The starting design is a 125-residue nanobody that sits against a DUF6907 domain-containing protein from Actinomadura, using all three CDRs and part of its framework.

Target sequence: MNTITTRDGLQVTLQPCPTWCTTDHFDPGTYLHLEDGFHHLSEPVDILTTDISRIPDGEPTTVQMRLKAFTAPLNAAPGPTRVELALLDNEDAAVELTPQLARRIAAALHALGERAER

Starting design: QVQLQESGGGLVQAGGSLRLSCAASGRISDFDIMGWFRKAPGKEREFVAAIFFLDDYTYYADSVKGRFAFSRDNAKNTVYLQMNSLKPEDTAVYYCVAVTFDRGSRLSSSAFSYWGQGTQVTVSS

Co-folded model of the target and the binder:
């Protein structure tokens, strides 16, 4: 039973998480204003894109991808699942993709990677 | 400071229609989601409809699907809820809500919601 008490003392039963969600919405160490809505997040897929030896005192660029869905305020069911694509060394450089766009980008990257090989 | 002002509520006969409006003091394109909730006497607030501004994806509670339609007008910073085939069970105070995602902490999953004051819809039999 996933019940929270809001700032106004209202008891709310949350809708179930998507099966891929690894966020612990009830972790007391993670303060969530669940009445404002919240995201469900999958485990990330991280790909290191920069050889760290070429950046001697910097942090390597990581491409981070994960599933993401938003539950609207006050116990609404999760909205549509999106794919988040982010560059971690640029904290505001993230896009949310529909599943169709994510697959289209993947196909384009695959094709270009093949063309760039000898 | 974001302010949301609902309008368009009133008394209507069952089977009738109303169109609710929600005007924002700022640009609605600055939000990630806008939506409508309602509270009937003796009931908890319940979700009615929302739009994700990323791709204009709209979704509805099962109880209103096919009868209510969400739309927006960016030039007027306004979203609308067209309510058709109204039933006495739709009687409630309707609240407009806007949501911004907390992009400063992607792992916190936090968001910020802003609520209007509500507009009364009463559906008589």
């Amino acid at each position: 039973m996933n019940t929270i008490t809001t700032r106004d003392g209202l008891q709310v039963t949350l809708q179930p998480c998507p099966t891929w969600c690894t966020t612990d919405h009830f972790d007391p160490g993670t303060y969530l204003h669940l009445e404002d809505g919240f995201h469900h997040l999958s485990e990330p897929v991280d790909i290191l894109t920069t050889d760290i030896s070429r950046i001697p005192d910097g942090e390597p660029t990581t491409v981070q991808m994960r599933l993401k869905a938003f539950t609207a305020p006050l116990n609404a069911a999760p909205g549509p699942t999106r794919v988040e694509l982010a560059l971690l060394d640029n904290e505001d450089a993230a896009v949310e993709l529909t599943p169709q766009l994510a697959r289209r980008i993947a196909a384009a990257l695959h094709a270009l990677g093949e063309r760039a090989e000898r | 400071q974001v302010q949301l002002q609902e309008s368009g509520g009133g008394l209507v006969q069952a089977g009738g229609s109303l169109r609710l409006s929600c005007a924002a003091s700022g640009r609605i394109s600055d939000f990630d989601i806008m939506g409508w909730f309602r509270k009937a006497p003796g009931k908890e607030r319940e979700f009615v409809a929302a739009i994700f501004f990323l791709d204009d994806y709209t979704y509805y509670a099962d109880s209103v699907k096919g009868r209510f339609a969400f739309s927006r007008d960016n030039a007027k910073n306004t979203v609308y809820l067209q309510m058709n085939s109204l039933k006495p069970e739709d009687t409630a105070v309707y609240y407009c809500v806007a949501v911004t995602f907390d992009r400063g902490s992607r792992l916190s999953s936090s968001a910020f919601s802003y609520w209007g004051q509500g507009t009364q819809v009463t559906v008589s039999s």

Target Phe70 lies at the centre of the interface, surrounded by binder Ile33, Phe52, Val99, Phe101 and Ala111. The neighbouring target loop, from Pro73 to Pro80, runs across the framework and CDR2. Binder Asp55 forms a salt bridge with target Arg82, while CDR3 hydrogen-bonds to target Asp36 and His39.

Nothing here is measured in a lab: structures and outcomes alike are computed predictions. Each mutant of the binder is built from and compared with the parent, the best design up to that point.

The first mutation, p.Phe112His, replaces a CDR3 ring that only grazes target Asp36. Grafting it onto the parent leaves the predicted grip on the target about the same. His112 is just as marginal a neighbour of that aspartate, which suggests that neither ring contributes much. Phe112 stays.

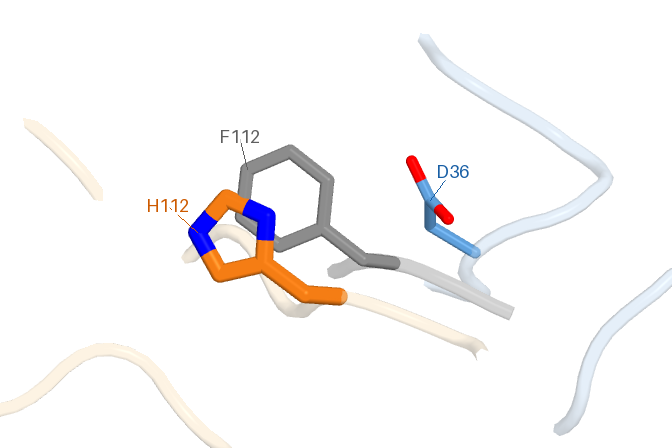
Close-up of p.Phe112His beside target Asp36, with the old side chain gray, the new one orange and target residues blue. The close-ups each come from a single predicted structure, whose polar contacts are dashed; the text follows the consensus of the predictions, so the two can differ.

In CDR2, p.Asp55Trp replaces the aspartate that pairs with target Arg82. Introduced into the binder, it compromises predicted affinity. The mutant cannot be placed reliably on the target, so its contacts are unknown. Tryptophan cannot make the salt bridge, and its bulk may also fit poorly here. The parent keeps Asp55.

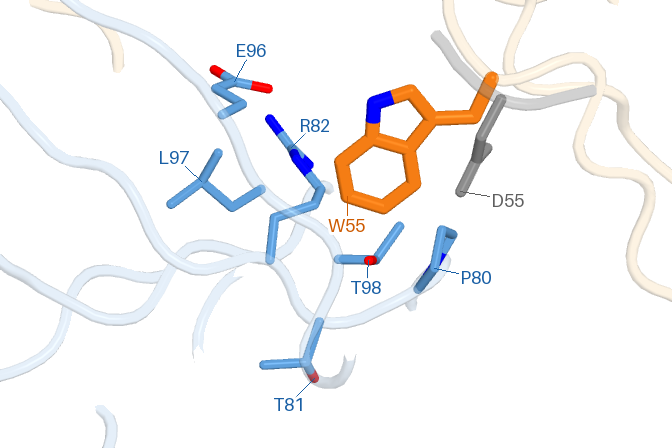
The p.Asp55Trp site, with target Pro80, Arg82, Glu96 and Thr98.

The mutation p.Ser108Lys puts a positive charge at a CDR3 position with no consistent target contact. If it is applied, binding is expected to stay flat. Lys108 finds no steady partner either, probably because it faces solvent. Elsewhere, binder Ser110 gains packing against target His33, while binder Leu54 loses touch with target Glu96. The mutation is not kept.

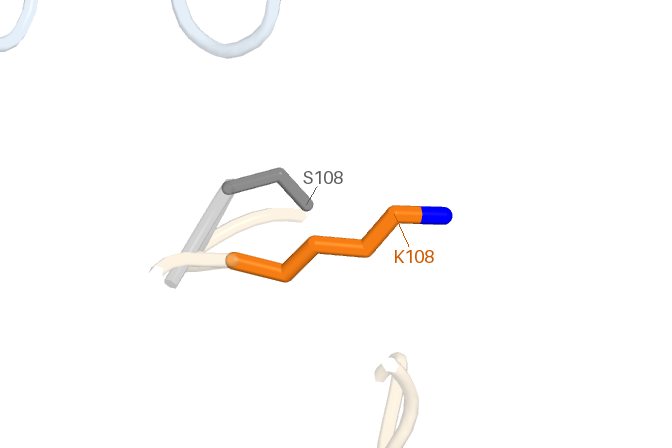
The p.Ser108Lys site, with no target residue near enough to draw.

The combination p.Phe52Leu/p.Tyr57Arg/p.Ser109Gly/p.Ser113Met alters CDR2 and CDR3 together. In the parent, Phe52 rests against target Phe70, Gly79 and Pro80, and Tyr57 also meets that proline. Binder Ser109 pairs backbone to backbone with target His39, and Ser113 hydrogen-bonds to target Asp36. The binder carrying this set is predicted to underperform the parent by a wide margin. No dependable binding arrangement emerges. Loss of aromatic packing, a floppier CDR3 and the missing hydroxyl at position 113 could all contribute, but their effects cannot be separated. The set is dropped.

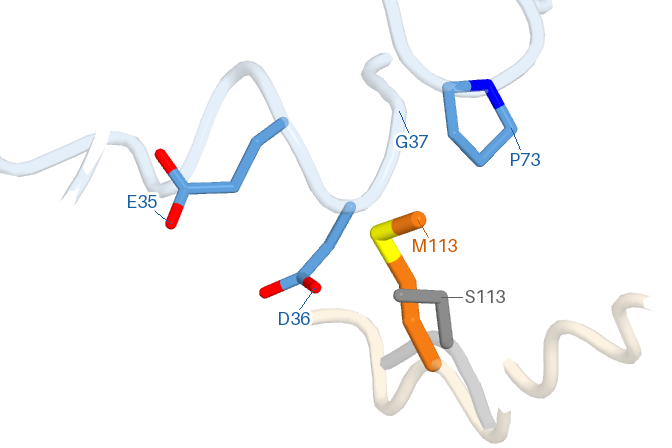
The p.Ser113Met mutation laid onto the parent's pose, near target Glu35, Asp36, Gly37 and Pro73.

In CDR3, p.Phe101Glu exchanges a ring lying against target His39 and Phe70 for a carboxylate. With it in place, the binder underperforms the parent in the predictions. Its position on the target becomes uncertain. Glutamate probably gives up aromatic packing and brings a charge into a partly nonpolar site, close to acidic target Glu96. Phe101 is retained.

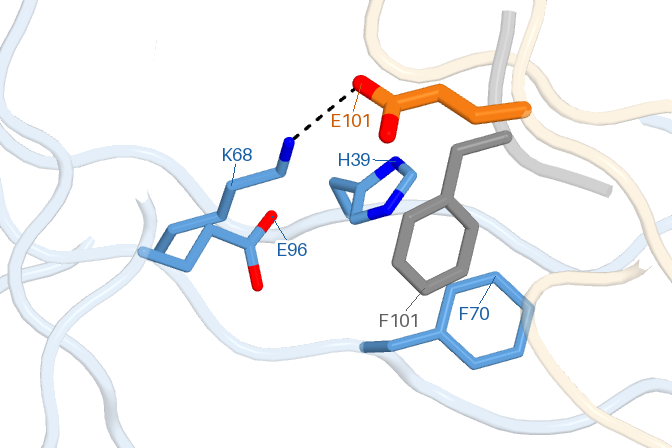
The p.Phe101Glu site among target His39, Lys68, Phe70 and Glu96.

The mutation p.Ala111Lys lengthens a CDR3 side chain whose methyl group touches target Phe70. In silico, it should lower affinity for the target. There is no trustworthy pose to inspect, but a long, charged side chain plausibly fits badly in a space that suits a methyl. Ala111 remains.

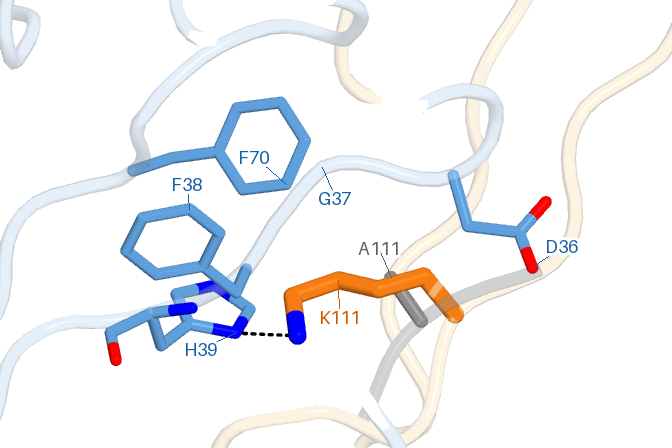
The p.Ala111Lys site, with target Asp36 to His39 and Phe70.

Back in CDR2, p.Phe52Trp enlarges the ring that contacts target Phe70, Gly79 and Pro80. Grafting it onto the parent improves the predicted grip on the target. Trp52 lies against target Gly79 and Pro80, though no longer against Phe70. Binder Leu54 gains contact with target Arg82, and binder Tyr59 with target Ala77. Glycine leaves the backbone exposed and proline offers a nonpolar ring, so the broader indole probably covers this stretch better. This mutant becomes the parent.

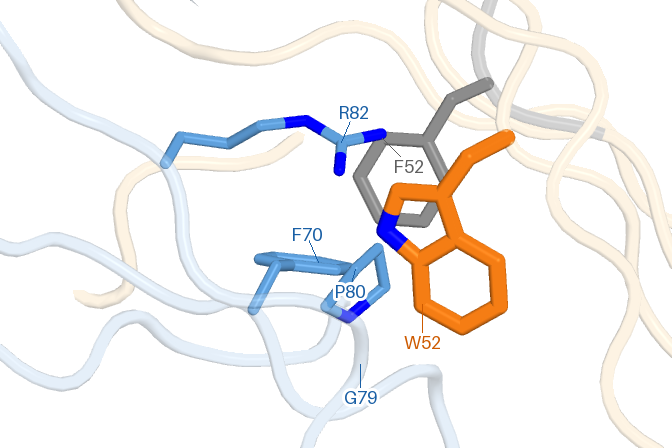
The p.Phe52Trp site, with target Phe70, Gly79, Pro80 and Arg82.

The mutation p.Ser113Asn changes a CDR3 residue that, in this parent, hydrogen-bonds to target Asp36 and the backbone of target Glu35. Once it is introduced, predicted affinity is roughly conserved. Asn113 bonds to the same target residues, although the pose shifts and binder Trp115 comes away from target Leu74. One small polar side chain seems able to stand in for another here. The parent keeps Ser113.

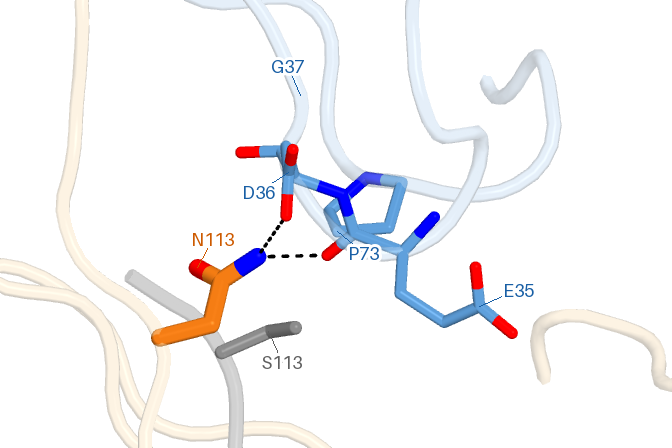
The p.Ser113Asn site, with target Glu35, Asp36, Gly37 and Pro73.

In CDR2, p.Leu54Tyr replaces a leucine that leans on target Arg82. If it is applied, binding is predicted to go down sharply. The mutant has no well-defined placement, so contacts cannot explain the drop. One possibility is that the longer, rigid ring crowds the surface near the Asp55 salt bridge of the binder. Leu54 stays.

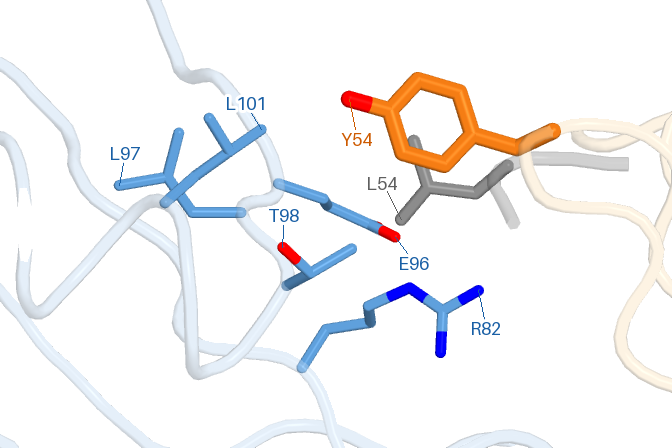
The p.Leu54Tyr site, with target Arg82, Glu96 to Thr98 and Leu101.

In CDR1, p.Ile33Val trims one carbon from a side chain touching target Phe70. The binder carrying it outperforms the parent in predicted binding. Val33 still meets target Phe70, and binder Trp52 now reaches that ring too. In the framework, Arg45 gains packing and a salt bridge with target Glu35, while Trp115 loses contact with target Leu74. The smaller residue may leave room for the indole at position 52 to settle in. Val33 is carried forward alongside Trp52.

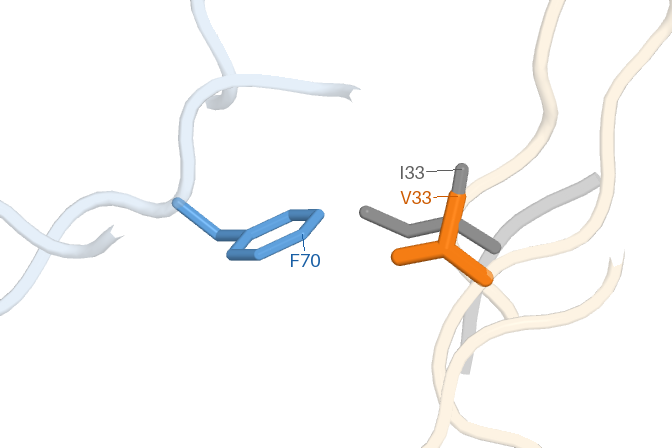
The p.Ile33Val site beside target Phe70.

The set p.Val33Ala/p.Tyr57Gly/p.Val99Asp/p.Leu107Pro spans all three CDRs. Binder Val33 and Val99 both touch target Phe70, with Val99 also meeting target Pro73. Tyr57 covers target Pro80, and Leu107 merely brushes target Leu41 and Arg66. With these mutations in place, the binder is predicted to fall far short of the parent. It adopts no reliable pose. Stripping nonpolar surface and placing a charge beside target Phe70 are plausible causes, although no single mutation can be blamed. None is kept.

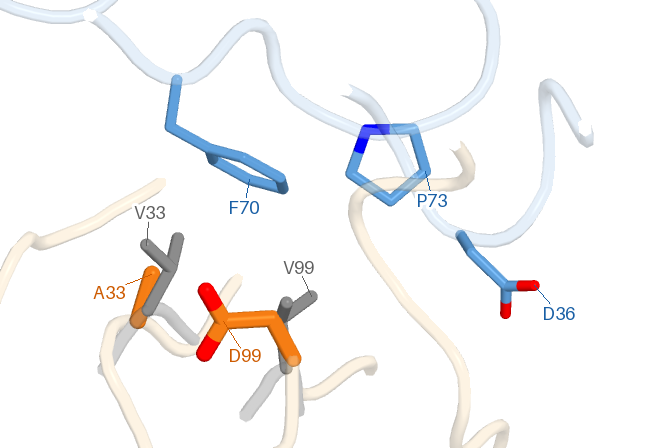
The p.Val33Ala/p.Val99Asp mutations laid onto the parent's pose, near target Asp36, Phe70 and Pro73.

The mutation p.Val99Ile adds a carbon to the CDR3 valine that contacts target Phe70 and Pro73. In silico, it should not appreciably alter affinity. Ile99 keeps both partners, and the backbone of binder Arg106 gains a hydrogen bond to target Arg66. The site appears to accept either branched, nonpolar residue. The parent is unchanged.

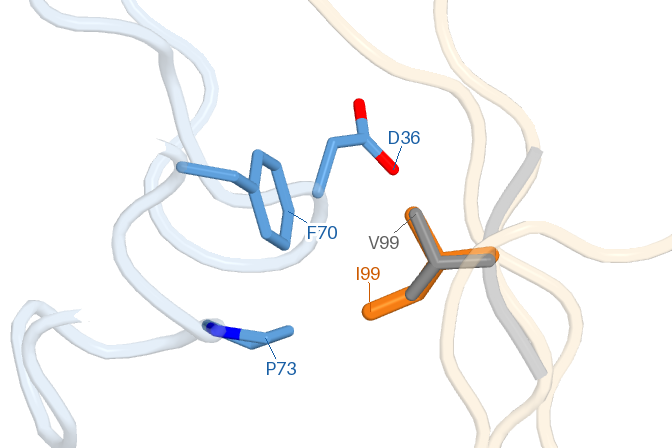
The p.Val99Ile site, with target Asp36, Phe70 and Pro73.

In CDR2, p.Tyr57Glu swaps the ring lying on target Pro80 for an acidic side chain. Grafting it onto the parent greatly loosens the predicted grip. Glu57 hardly reaches the proline, and binder Tyr59 shifts onto it from target Ala77 and Pro78. Binder Arg45 stops packing against target Glu35, while Trp115 gains contacts with target Leu74 and the Glu35 backbone. Aromatic rings stack well on proline, and the loss of that pairing likely outweighs these gains. Tyr57 is retained.

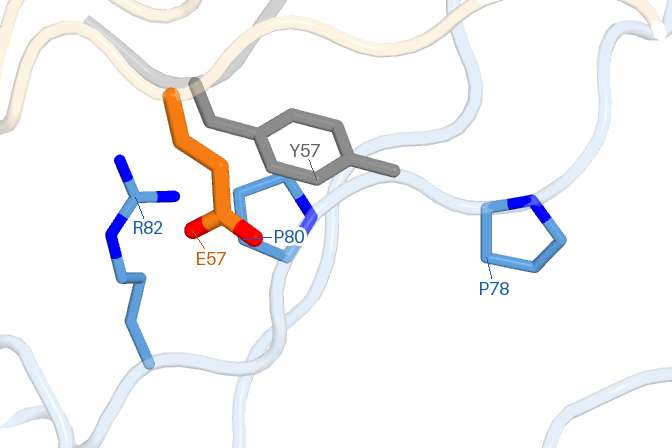
The p.Tyr57Glu site, with target Pro78, Pro80 and Arg82.

The mutation p.Arg106Met removes the charge from a CDR3 residue that touches target Leu88 and forms a salt bridge with target Asp92. Introduced into the binder, it leaves computed affinity largely conserved. Met106 only skims target Arg66, and binder Arg45 loses its packing against target Glu35. The salt bridge at position 106 may be worth little because water competes for charges at the rim of an interface. Arg106 stays.

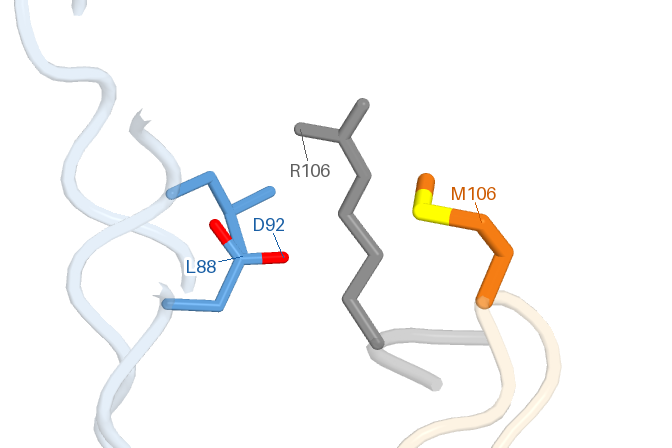
The p.Arg106Met site, with target Leu88 and Asp92.

The combination p.Tyr59Gln/p.Val99Ile/p.Ser108Tyr/p.Ser109Pro changes CDR2 and CDR3. In the parent, Tyr59 rests on target Ala77 and Pro78, and Val99 on target Phe70 and Pro73. Binder Ser108 grazes target Leu41, while Ser109 touches target His39 and hydrogen-bonds to it through the backbone. If the set is applied, binding is predicted to go up.

Gln59 now hydrogen-bonds to the backbone of target Ala77 and Pro78, and Ile99 keeps the valine's partners. Tyr108 reaches a new patch at target Gly29 and Thr30. Pro109 gives up the serine's hydrogen bonds but fits against target His39 and Leu41, and may stiffen the loop. Elsewhere, binder Phe47 trades target Ala77 for Ala72, Phe37 leaves target Ala76, and Trp52 leaves target Pro78. Binder Arg106 makes a backbone hydrogen bond to target Arg66, with their like charges close together. Since p.Val99Ile alone makes little difference, the gain probably involves the other mutations, but none of those is isolated. The whole set passes into the new parent.

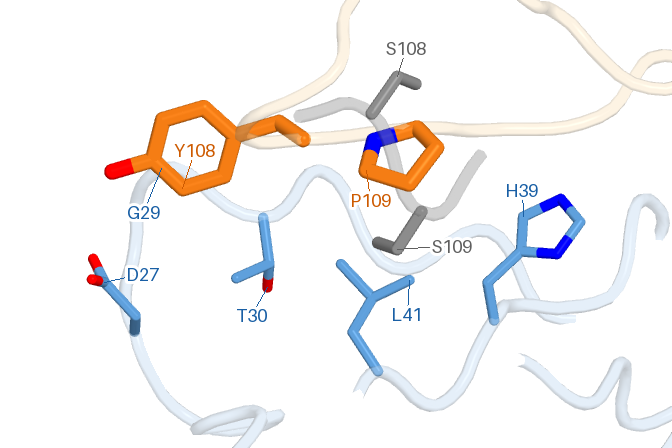
The p.Ser108Tyr/p.Ser109Pro sites, with target Asp27, Gly29, Thr30, His39 and Leu41.

The set p.Leu54Phe/p.Phe101Leu/p.Tyr108Met/p.Ser113Ala reaches across the interface. In this parent, Leu54 touches target Arg82 and Thr98, Phe101 meets target His39, Phe70 and Glu96, and Tyr108 covers target Gly29 and Thr30. Binder Ser113 hydrogen-bonds to target Glu35 and Asp36. The binder carrying this set badly underperforms the parent in predicted binding.

Phe54 contacts target Thr98 and Leu101 but not Arg82, and binder Leu101 retains only target His39 and Phe70. Met108 scarcely reaches the tyrosine's patch, and Ala113 keeps just its backbone hydrogen bond to target Asp36. Binder Trp52 also loses target Phe70, and Asp55 loses target Thr98. Several small losses probably add up, with the share of each unknown. The set is discarded.

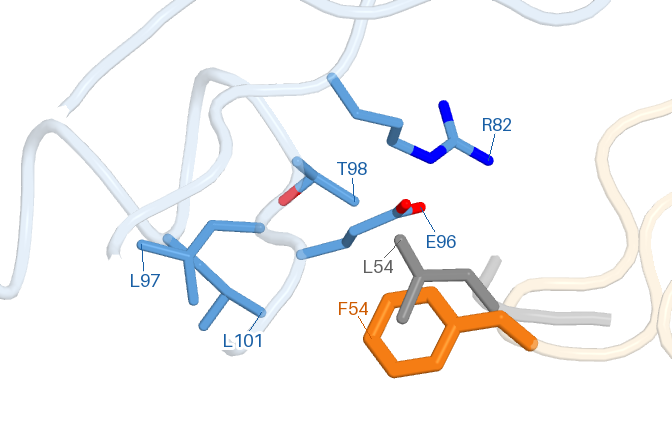
The p.Leu54Phe site, with target Arg82, Glu96 to Thr98 and Leu101.

The best design overall carries p.Ile33Val/p.Phe52Trp/p.Tyr59Gln/p.Val99Ile/p.Ser108Tyr/p.Ser109Pro. It is predicted to bind far better than the starting design, and its interface is modelled with confidence.

Final design: QVQLQESGGGLVQAGGSLRLSCAASGRISDFDVMGWFRKAPGKEREFVAAIWFLDDYTQYADSVKGRFAFSRDNAKNTVYLQMNSLKPEDTAVYYCVAITFDRGSRLYPSAFSYWGQGTQVTVSS

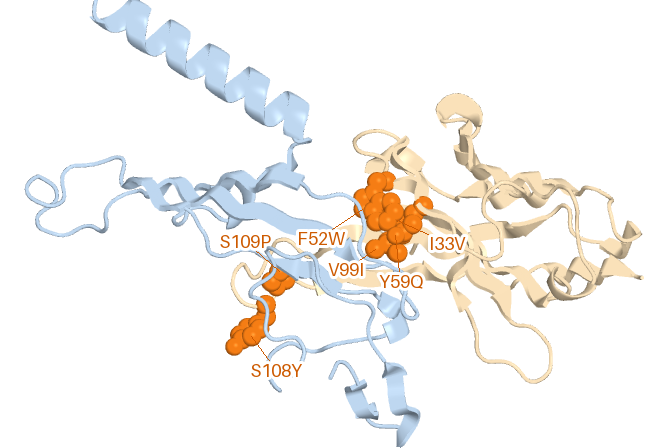
The whole final complex, with the target pale blue, the binder pale orange and side chains that differ from the start as orange spheres.

Against this target, the predictions favor a closely fitted nonpolar cluster around target Phe70. On the binder, that means valine rather than isoleucine at 33, valine or isoleucine at 99, phenylalanine at 101 and a small residue such as alanine at 111. They also favor broad aromatic faces over target Gly79 and Pro80, supplied by binder Trp52 and Tyr57. Beside target Arg82, the preferred binder residues are Leu54 and Asp55, while target Glu35 and Asp36 suit a small hydrogen-bonding residue, serine or asparagine, at binder position 113.

Binder Gln59, Tyr108 and Pro109 are favored as a group, in the company of Ile99. Positions 106 and 112 tolerate the substitutions tried, with no predicted gain. The changes to avoid in the binder are charged residues in the cluster around target Phe70, loss of the ring at 57, an aromatic ring at 54, and bulk in place of the salt bridge at 55.